Client: The target is a putative ModE-family transcriptional regulator from Desulfovibrionaceae: MKRNPEIILRLRVWLEQEDQTYIGIGSTLLLQQVEKLGSLRKAAEALGMSYRRAWGKLKSAEERIGKPLVEKTKGKGQRFNLSPYGKEVMEEFLQFYLDVEEYATKRATEVLGMDVTKSGEFYRDDME

The starting nanobody, numbered sequentially along the chain, is: EVQLVESGGGLVQAGGSLRLSCVASGITLDNAYMAWYRQPPGNERDWVATILGSVTSYADSVKGRFTVSRDNAKNTLYLQMNSLEPEDTATYYCWDYKNKIWGQGTLVTVSS

Predicted starting complex, target first:
Amino acid sequence: MKRNPEIILRLRVWLEQEDQTYIGIGSTLLLQQVEKLGSLRKAAEALGMSYRRAWGKLKSAEERIGKPLVEKTKGKGQRFNLSPYGKEVMEEFLQFYLDVEEYATKRATEVLGMDVTKSGEFYRDDME
Amino acid sequence: EVQLVESGGGLVQAGGSLRLSCVASGITLDNAYMAWYRQPPGNERDWVATILGSVTSYADSVKGRFTVSRDNAKNTLYLQMNSLEPEDTATYYCWDYKNKIWGQGTLVTVSS
Repeated sequence: MKRNPEIILRLRVWLEQEDQTYIGIGSTLLLQQVEKLGSLRKAAEALGMSYRRAWGKLKSAEERIGKPLVEKTKGKGQRFNLSPYGKEVMEEFLQFYLDVEEYATKRATEVLGMDVTKSGEFYRDDME
Repeated sequence: EVQLVESGGGLVQAGGSLRLSCVASGITLDNAYMAWYRQPPGNERDWVATILGSVTSYADSVKGRFTVSRDNAKNTLYLQMNSLEPEDTATYYCWDYKNKIWGQGTLVTVSS
């Protein structure tokens, strides 16, 4: 006997400093797409945000963290890669996010008596 | 259309190893948000492991014994299972969180 519909877990987590985003899932996903696509413009398109907004998110994160997160590679086409620190931050925050999400699912069962399904979708408009 | 097809299951003695494969079509697996689940006979599906981009997380019962990896060129997700125990007997499924698609499953039987 099936109980429908599913209960969906949606989780948003970000860190702030002085009322501004320090790091969050939005900037982390942007970094992931930059690594995959080699282009901030293409990364922005993949996430459904304008290039200007993507640039702003990146610059804000770099300012708050105090280190470059991306760097240009040599050659034509204005290719971008993650800096070594940018890759580290991205992977660390993704691991943190994944740990928190798993814990939230487990606690929903333990505390709320609910088996929840992870949404599989990240809320892209969150950090605005 | 999106499809996930698991393979690599079979009969193995306790202490043995198996490597499961999940081949995807209709999507690419690079940076995918995917998981392995298992369903023991007569029980509900249990979470085994998740991969999100380059990071992974594991259920306590399999930590240190199971490893998830991905081969983007083959569009394949792997589950390496070592030090298998009879309690690991189950049908193993891969799951794509974004598209909400299950594979058909592959049966792993661990005998004492």

Consultant: Every structure and change in binding here is a prediction, not a measurement.

Client: What does N31D+K98Y do, in the nanobody's CDR1 and CDR3?

Consultant: The starting design has no reliable pose, so neither old residue has contacts to name. Computed binding goes down. The variant has no reliable pose either, leaving the drop unexplained, and the start remains the best design so far.

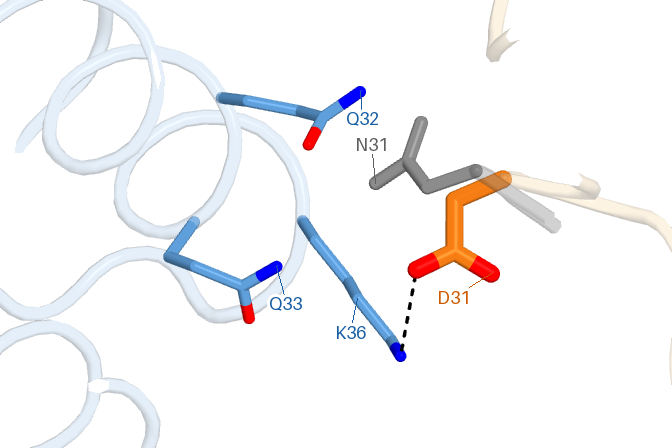
N31D near target Gln32, Gln33 and Lys36, with the old side chain gray, the new one orange and target residues blue. The close-ups each come from a single predicted structure, whose polar contacts are dashed; the description keeps to bonds found in a majority of the models.

Client: And Y33R+G53Q, in CDR1 and CDR2?

Consultant: Again the old contacts are unknown. This variant underperforms in silico. It trades an aromatic ring for a positive charge and enlarges a glycine, but with no trustworthy placement, neither replacement can be singled out.

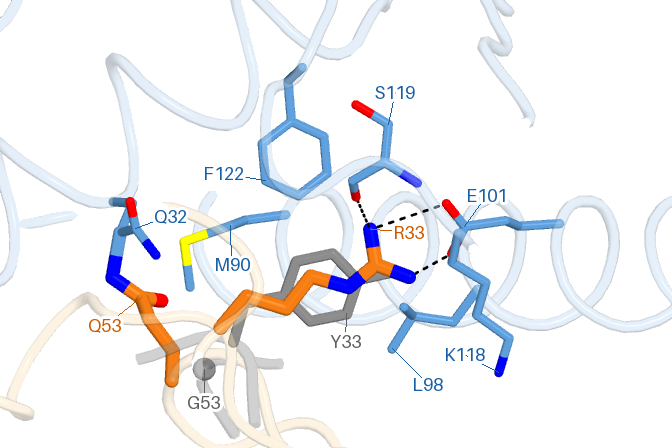
Y33R+G53Q with target residues including Gln32, Met90, Glu101 and Phe122.

Client: What about L52F+S54R, both in CDR2?

Consultant: Leu52 and Ser54 have no established partners. The score is about level, so the start stays. A pose does emerge: Phe52 lies against target Leu29, Gln32, Leu94, Leu98 and Phe122, while Arg54 forms salt bridges with target Glu35 and Glu91. Repulsion from nearby target Lys87 may offset some of that.

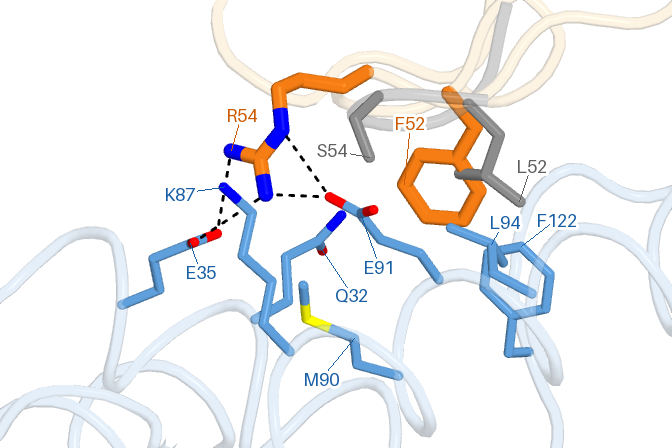
L52F+S54R with target residues including Glu35, Lys87, Glu91, Leu94 and Phe122.

Client: How does V55A+T56H fare, further along CDR2?

Consultant: Val55 and Thr56 likewise have no dependable contacts. The variant is superior by the score and becomes the best design so far. Ala55 nestles against target Leu94, Gln95 and Leu98, and His56 makes a backbone hydrogen bond to Gln95. A small side chain may let the loop approach this helix closely, though the two replacements share the credit.

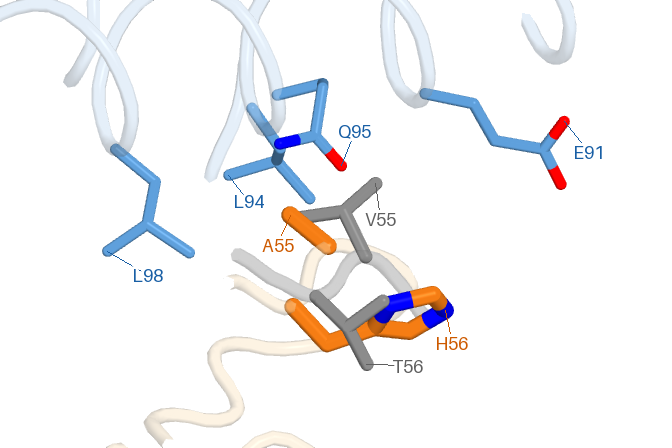
V55A+T56H beside target Glu91, Leu94, Gln95 and Leu98.

Client: Suppose that design takes Y33R+A55V.

Consultant: Binder Tyr33 hydrogen-bonds to target Glu101 and rests on Gly120 and Phe122, while Ala55 sits on the helix just described. Computed binding falls sharply, and the pose becomes unreliable. Losing the ring, crowding the helix with a branched valine, or both could be responsible.

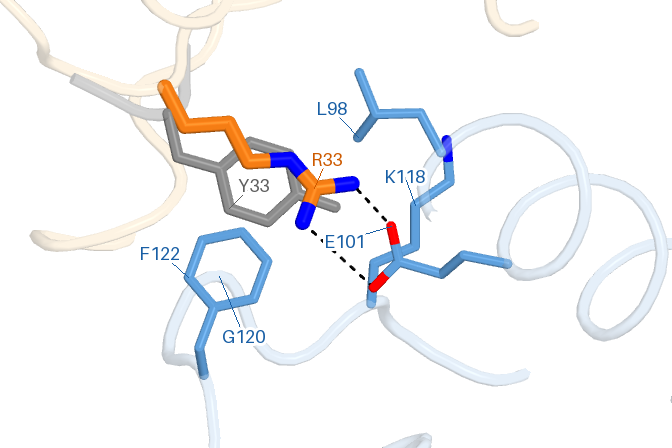
Y33R with target Leu98, Glu101, Lys118, Gly120 and Phe122.

Client: What happens with N31L+G53Y?

Consultant: Binder Asn31 leans on target Gln32, which Gly53 only grazes. This variant outperforms in silico, and both replacements are carried forward. Leu31 keeps the Gln32 contact, while Tyr53 covers target Gln32, Met90 and Leu94 and hydrogen-bonds to Glu35. Tyrosine plausibly suits a nonpolar patch with an acidic edge, although Leu31 may contribute too.

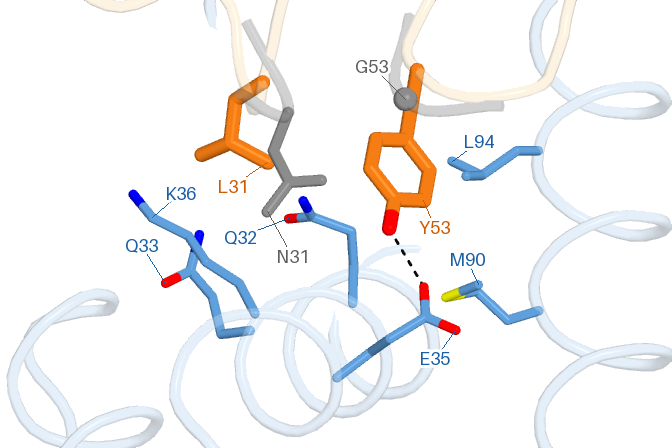
N31L+G53Y with target residues including Gln32, Glu35, Met90 and Leu94.

Client: How about L31K+S57R?

Consultant: Binder Leu31 touches target Gln32, and Ser57 in CDR2 touches target Leu98 and hydrogen-bonds to Glu102. The variant is far inferior by the score, with no credible pose. Lys31 might be repelled by target Lys36, which is close to CDR1, but that is only an inference.

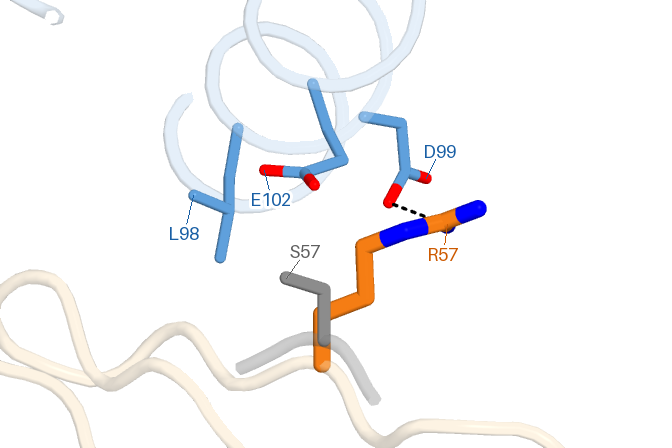
S57R near target Leu98, Asp99 and Glu102.

Client: And Y33F+Y53D?

Consultant: Binder Tyr33 now hydrogen-bonds to target Glu101 and Lys118 and packs against both, plus Gly120 and Phe122. Tyr53 holds the Met90 and Leu94 patch. Computed binding goes down. Phe33 retains only Gly120 and Phe122. Asp53 hydrogen-bonds to Gln32 and touches Leu94, but loses Met90 and Glu35. A short acid seems a poor substitute for a ring there, though the missing hydroxyl at 33 could also matter.

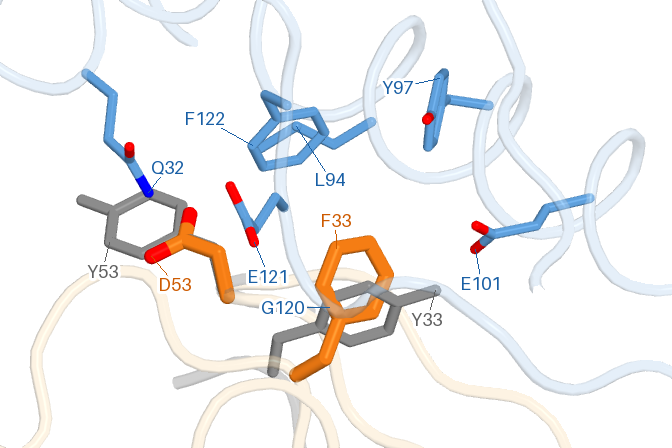
Y33F+Y53D with target residues including Gln32, Leu94, Glu101 and Phe122.

Client: What does Y33K+Y97K give?

Consultant: Binder Tyr33 has those same partners, and binder Tyr97, in CDR3, lies on target Lys118. The variant underperforms badly in silico and cannot be placed with confidence. Two rings that touched a lysine become lysines themselves, so lost packing and charge repulsion are both plausible.

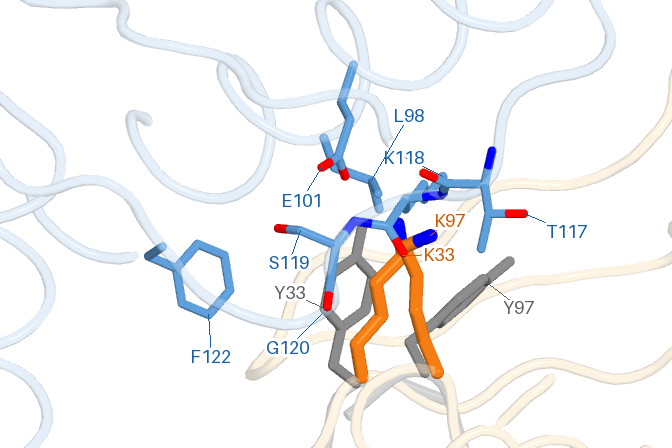
Y33K+Y97K laid onto the earlier design's pose, with target residues including Glu101, Lys118 and Phe122.

Client: What of S57R+Y97E?

Consultant: Binder Ser57 contacts target Leu98 and Glu102, and binder Tyr97 contacts Lys118. Computed binding is essentially unchanged, so neither replacement is kept. Arg57 packs against Leu98 and Glu102 and forms a salt bridge with target Asp99. Glu97 touches target Lys118 and Gly120, while binder Trp47 loses Glu102. Arg57 can evidently be accommodated, which points suspicion toward Lys31 in L31K+S57R.

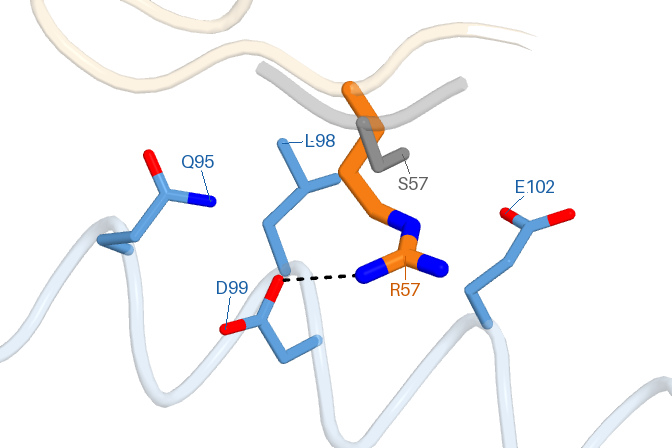
S57R with target Gln95, Leu98, Asp99 and Glu102.

Client: How does T28D+Y33F do?

Consultant: Thr28, in CDR1, has no lasting contact, and binder Tyr33 has its hydrogen bonds to target Glu101 and Lys118. Computed binding goes up, making this the best design so far. Asp28 forms a salt bridge with target Lys36, and Phe33 settles against the target's Tyr97, Gly120, Glu121 and Phe122. Binder Asp30 gains a hydrogen bond to Gln32 and Lys100 reaches target Glu6, while Trp47 lets go of Glu102 and Ser57 of Leu98.

The new charge pair and the aromatic packing may both help. Since Phe33 can be part of a gain, Asp53 looks the likelier problem in Y33F+Y53D.

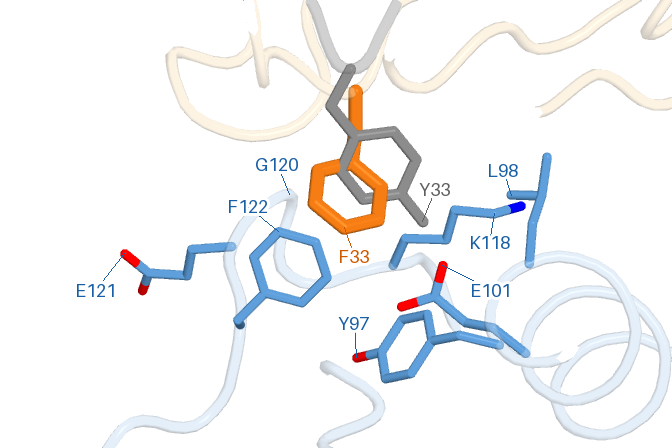
Y33F with target residues including Tyr97, Gly120, Glu121 and Phe122.

Client: From there, what about L31Y+L52F?

Consultant: Binder Leu31 contacts target Leu29 and Gln32, and Leu52 contacts Phe122. By the score, the variant is much inferior. Tyr31 touches Gln32 and Lys36 but leaves Leu29, and Phe52 adds Leu94. Despite some new contacts elsewhere, binder Asp30 loses its hydrogen bond to Gln32 and its salt bridge with Lys36. The ring at 31 may displace that polar network. Phe52 was part of a neutral variant earlier, though on a different background.

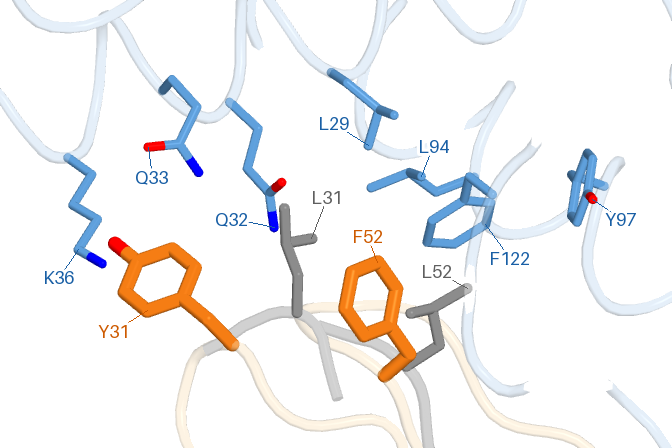
L31Y+L52F with target residues including Leu29, Gln32, Lys36, Leu94 and Phe122.

Client: And A55L+K98Q?

Consultant: Binder Ala55 sits against target Leu94, Gln95 and Leu98, and binder Lys98 touches Gly120. Computed binding drops steeply. The nanobody adopts a different pose, with Leu55 on target Leu29, Gln32 and Phe122, and Gln98 on target Leu98. Leucine may be too big for the alanine's place, which fits the valine results, although neither comparison isolates position 55.

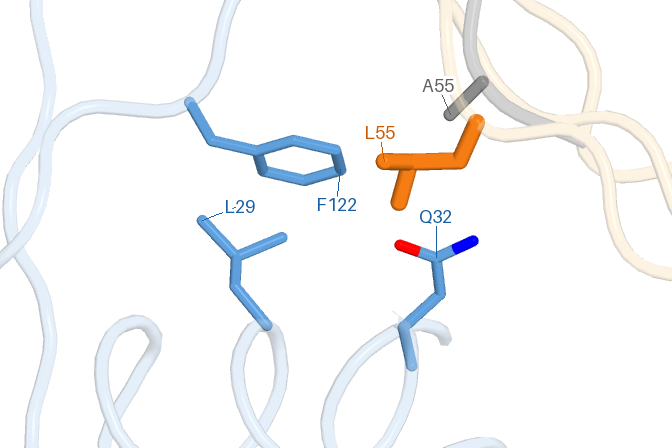
A55L with the old binder laid onto the new pose, near target Leu29, Gln32 and Phe122.

Client: What does F33Y+S54D do?

Consultant: Binder Phe33 lies against target Tyr97 and the Gly120 to Phe122 stretch, and Ser54 touches target Glu91. The variant underperforms by a wide margin in silico. Tyr33 regains the Glu101 hydrogen bond but gives up target Tyr97 and Glu121, and Asp54 puts a negative charge beside Glu91. Other contacts shift, including loss of the bond from binder Asp30 to Gln32. Repulsion at 54 is a likely cause, since Tyr33 was present in earlier improvements.

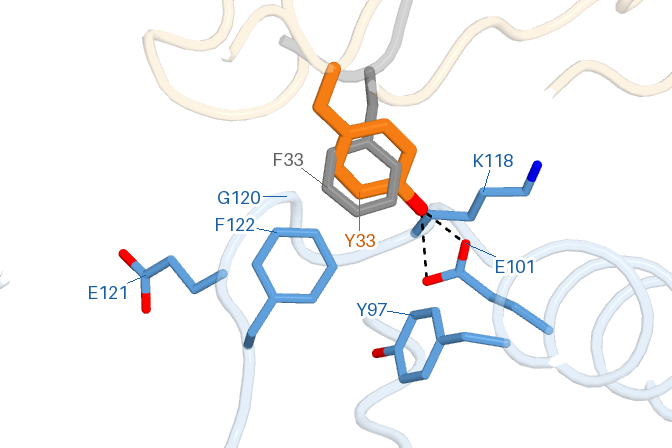
F33Y with target residues including Tyr97, Glu101, Lys118 and Phe122.

Client: How about Y97E+K98V, both in CDR3?

Consultant: Binder Tyr97 rests on target Lys118, and Lys98 on Gly120. Computed binding goes down a long way, and no dependable pose remains. Glu97 appeared tolerable alongside Arg57, so losing Lys98, or changing both neighbours together, may be the trouble. The contacts cannot settle it.

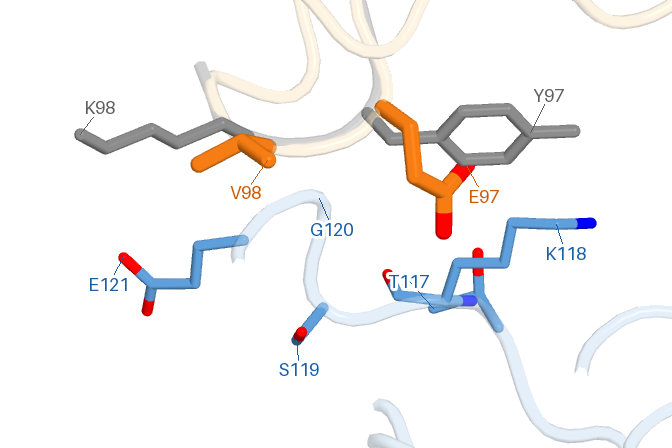
Y97E+K98V laid onto the earlier design's pose, beside target Thr117 through Glu121.

Client: And Y53K+S54R?

Consultant: Binder Tyr53 covers target Gln32, Met90 and Leu94 and bonds to Glu35, while Ser54 touches Glu91. This variant is markedly inferior by the score, and its placement is uncertain. Arg54 was in a neutral variant before, so losing the ring at 53 is the stronger suspect. Two positive charges near target Lys87 might add to the cost.

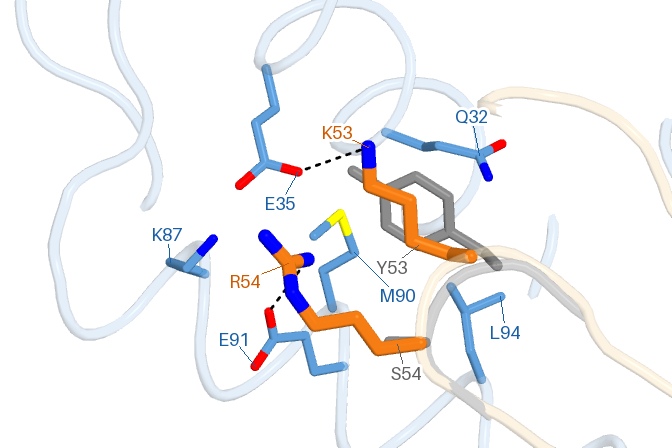
Y53K+S54R with target residues including Glu35, Lys87, Met90, Glu91 and Leu94.

Client: Which design is best overall?

Consultant: The one carrying T28D+N31L+Y33F+G53Y+V55A+T56H. Its predicted binding is far better than the start's, with moderate confidence in the interface. Its sequence is: EVQLVESGGGLVQAGGSLRLSCVASGIDLDLAFMAWYRQPPGNERDWVATILYSAHSYADSVKGRFTVSRDNAKNTLYLQMNSLEPEDTATYYCWDYKNKIWGQGTLVTVSS

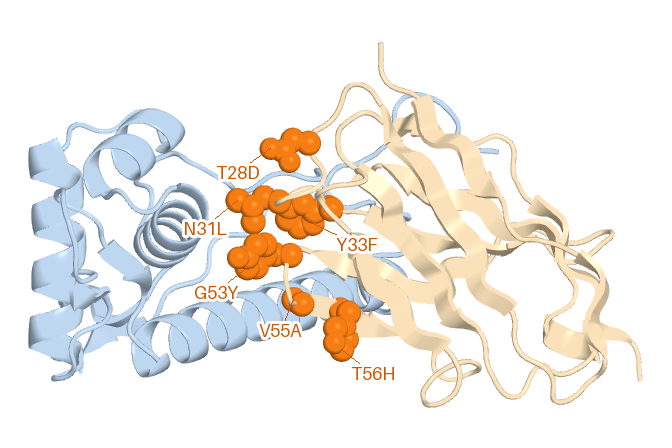
The whole final complex, with the target pale blue, the binder pale orange and side chains that differ from the start as orange spheres.

Client: So what does this target want from a binder?

Consultant: The predictions favor CDR1 and CDR2 carrying most of the interface, with the caveat that replacements came in pairs. In CDR1, they favor acids at 28 and 30 facing target Lys36, leucine at 31 against Leu29 and Gln32, and an aromatic ring at 33 beside Phe122, with phenylalanine in the best design.

In CDR2, they favor leucine at 52, tyrosine at 53 over target Met90 and Leu94, and a small residue at 55 against Leu94, Gln95 and Leu98. Binder His56 bonds to Gln95 through the backbone, and Thr50 and Ser57 bond to Glu102. In CDR3, Tyr97 and Lys98 meet the target's Lys118 to Gly120 loop, and Lys100 pairs with Glu6.

They disfavor variants with lysine or tyrosine at 31, a positive charge at 33, a charged residue at 53, an acid at 54, a larger side chain at 55, or a replacement of Lys98.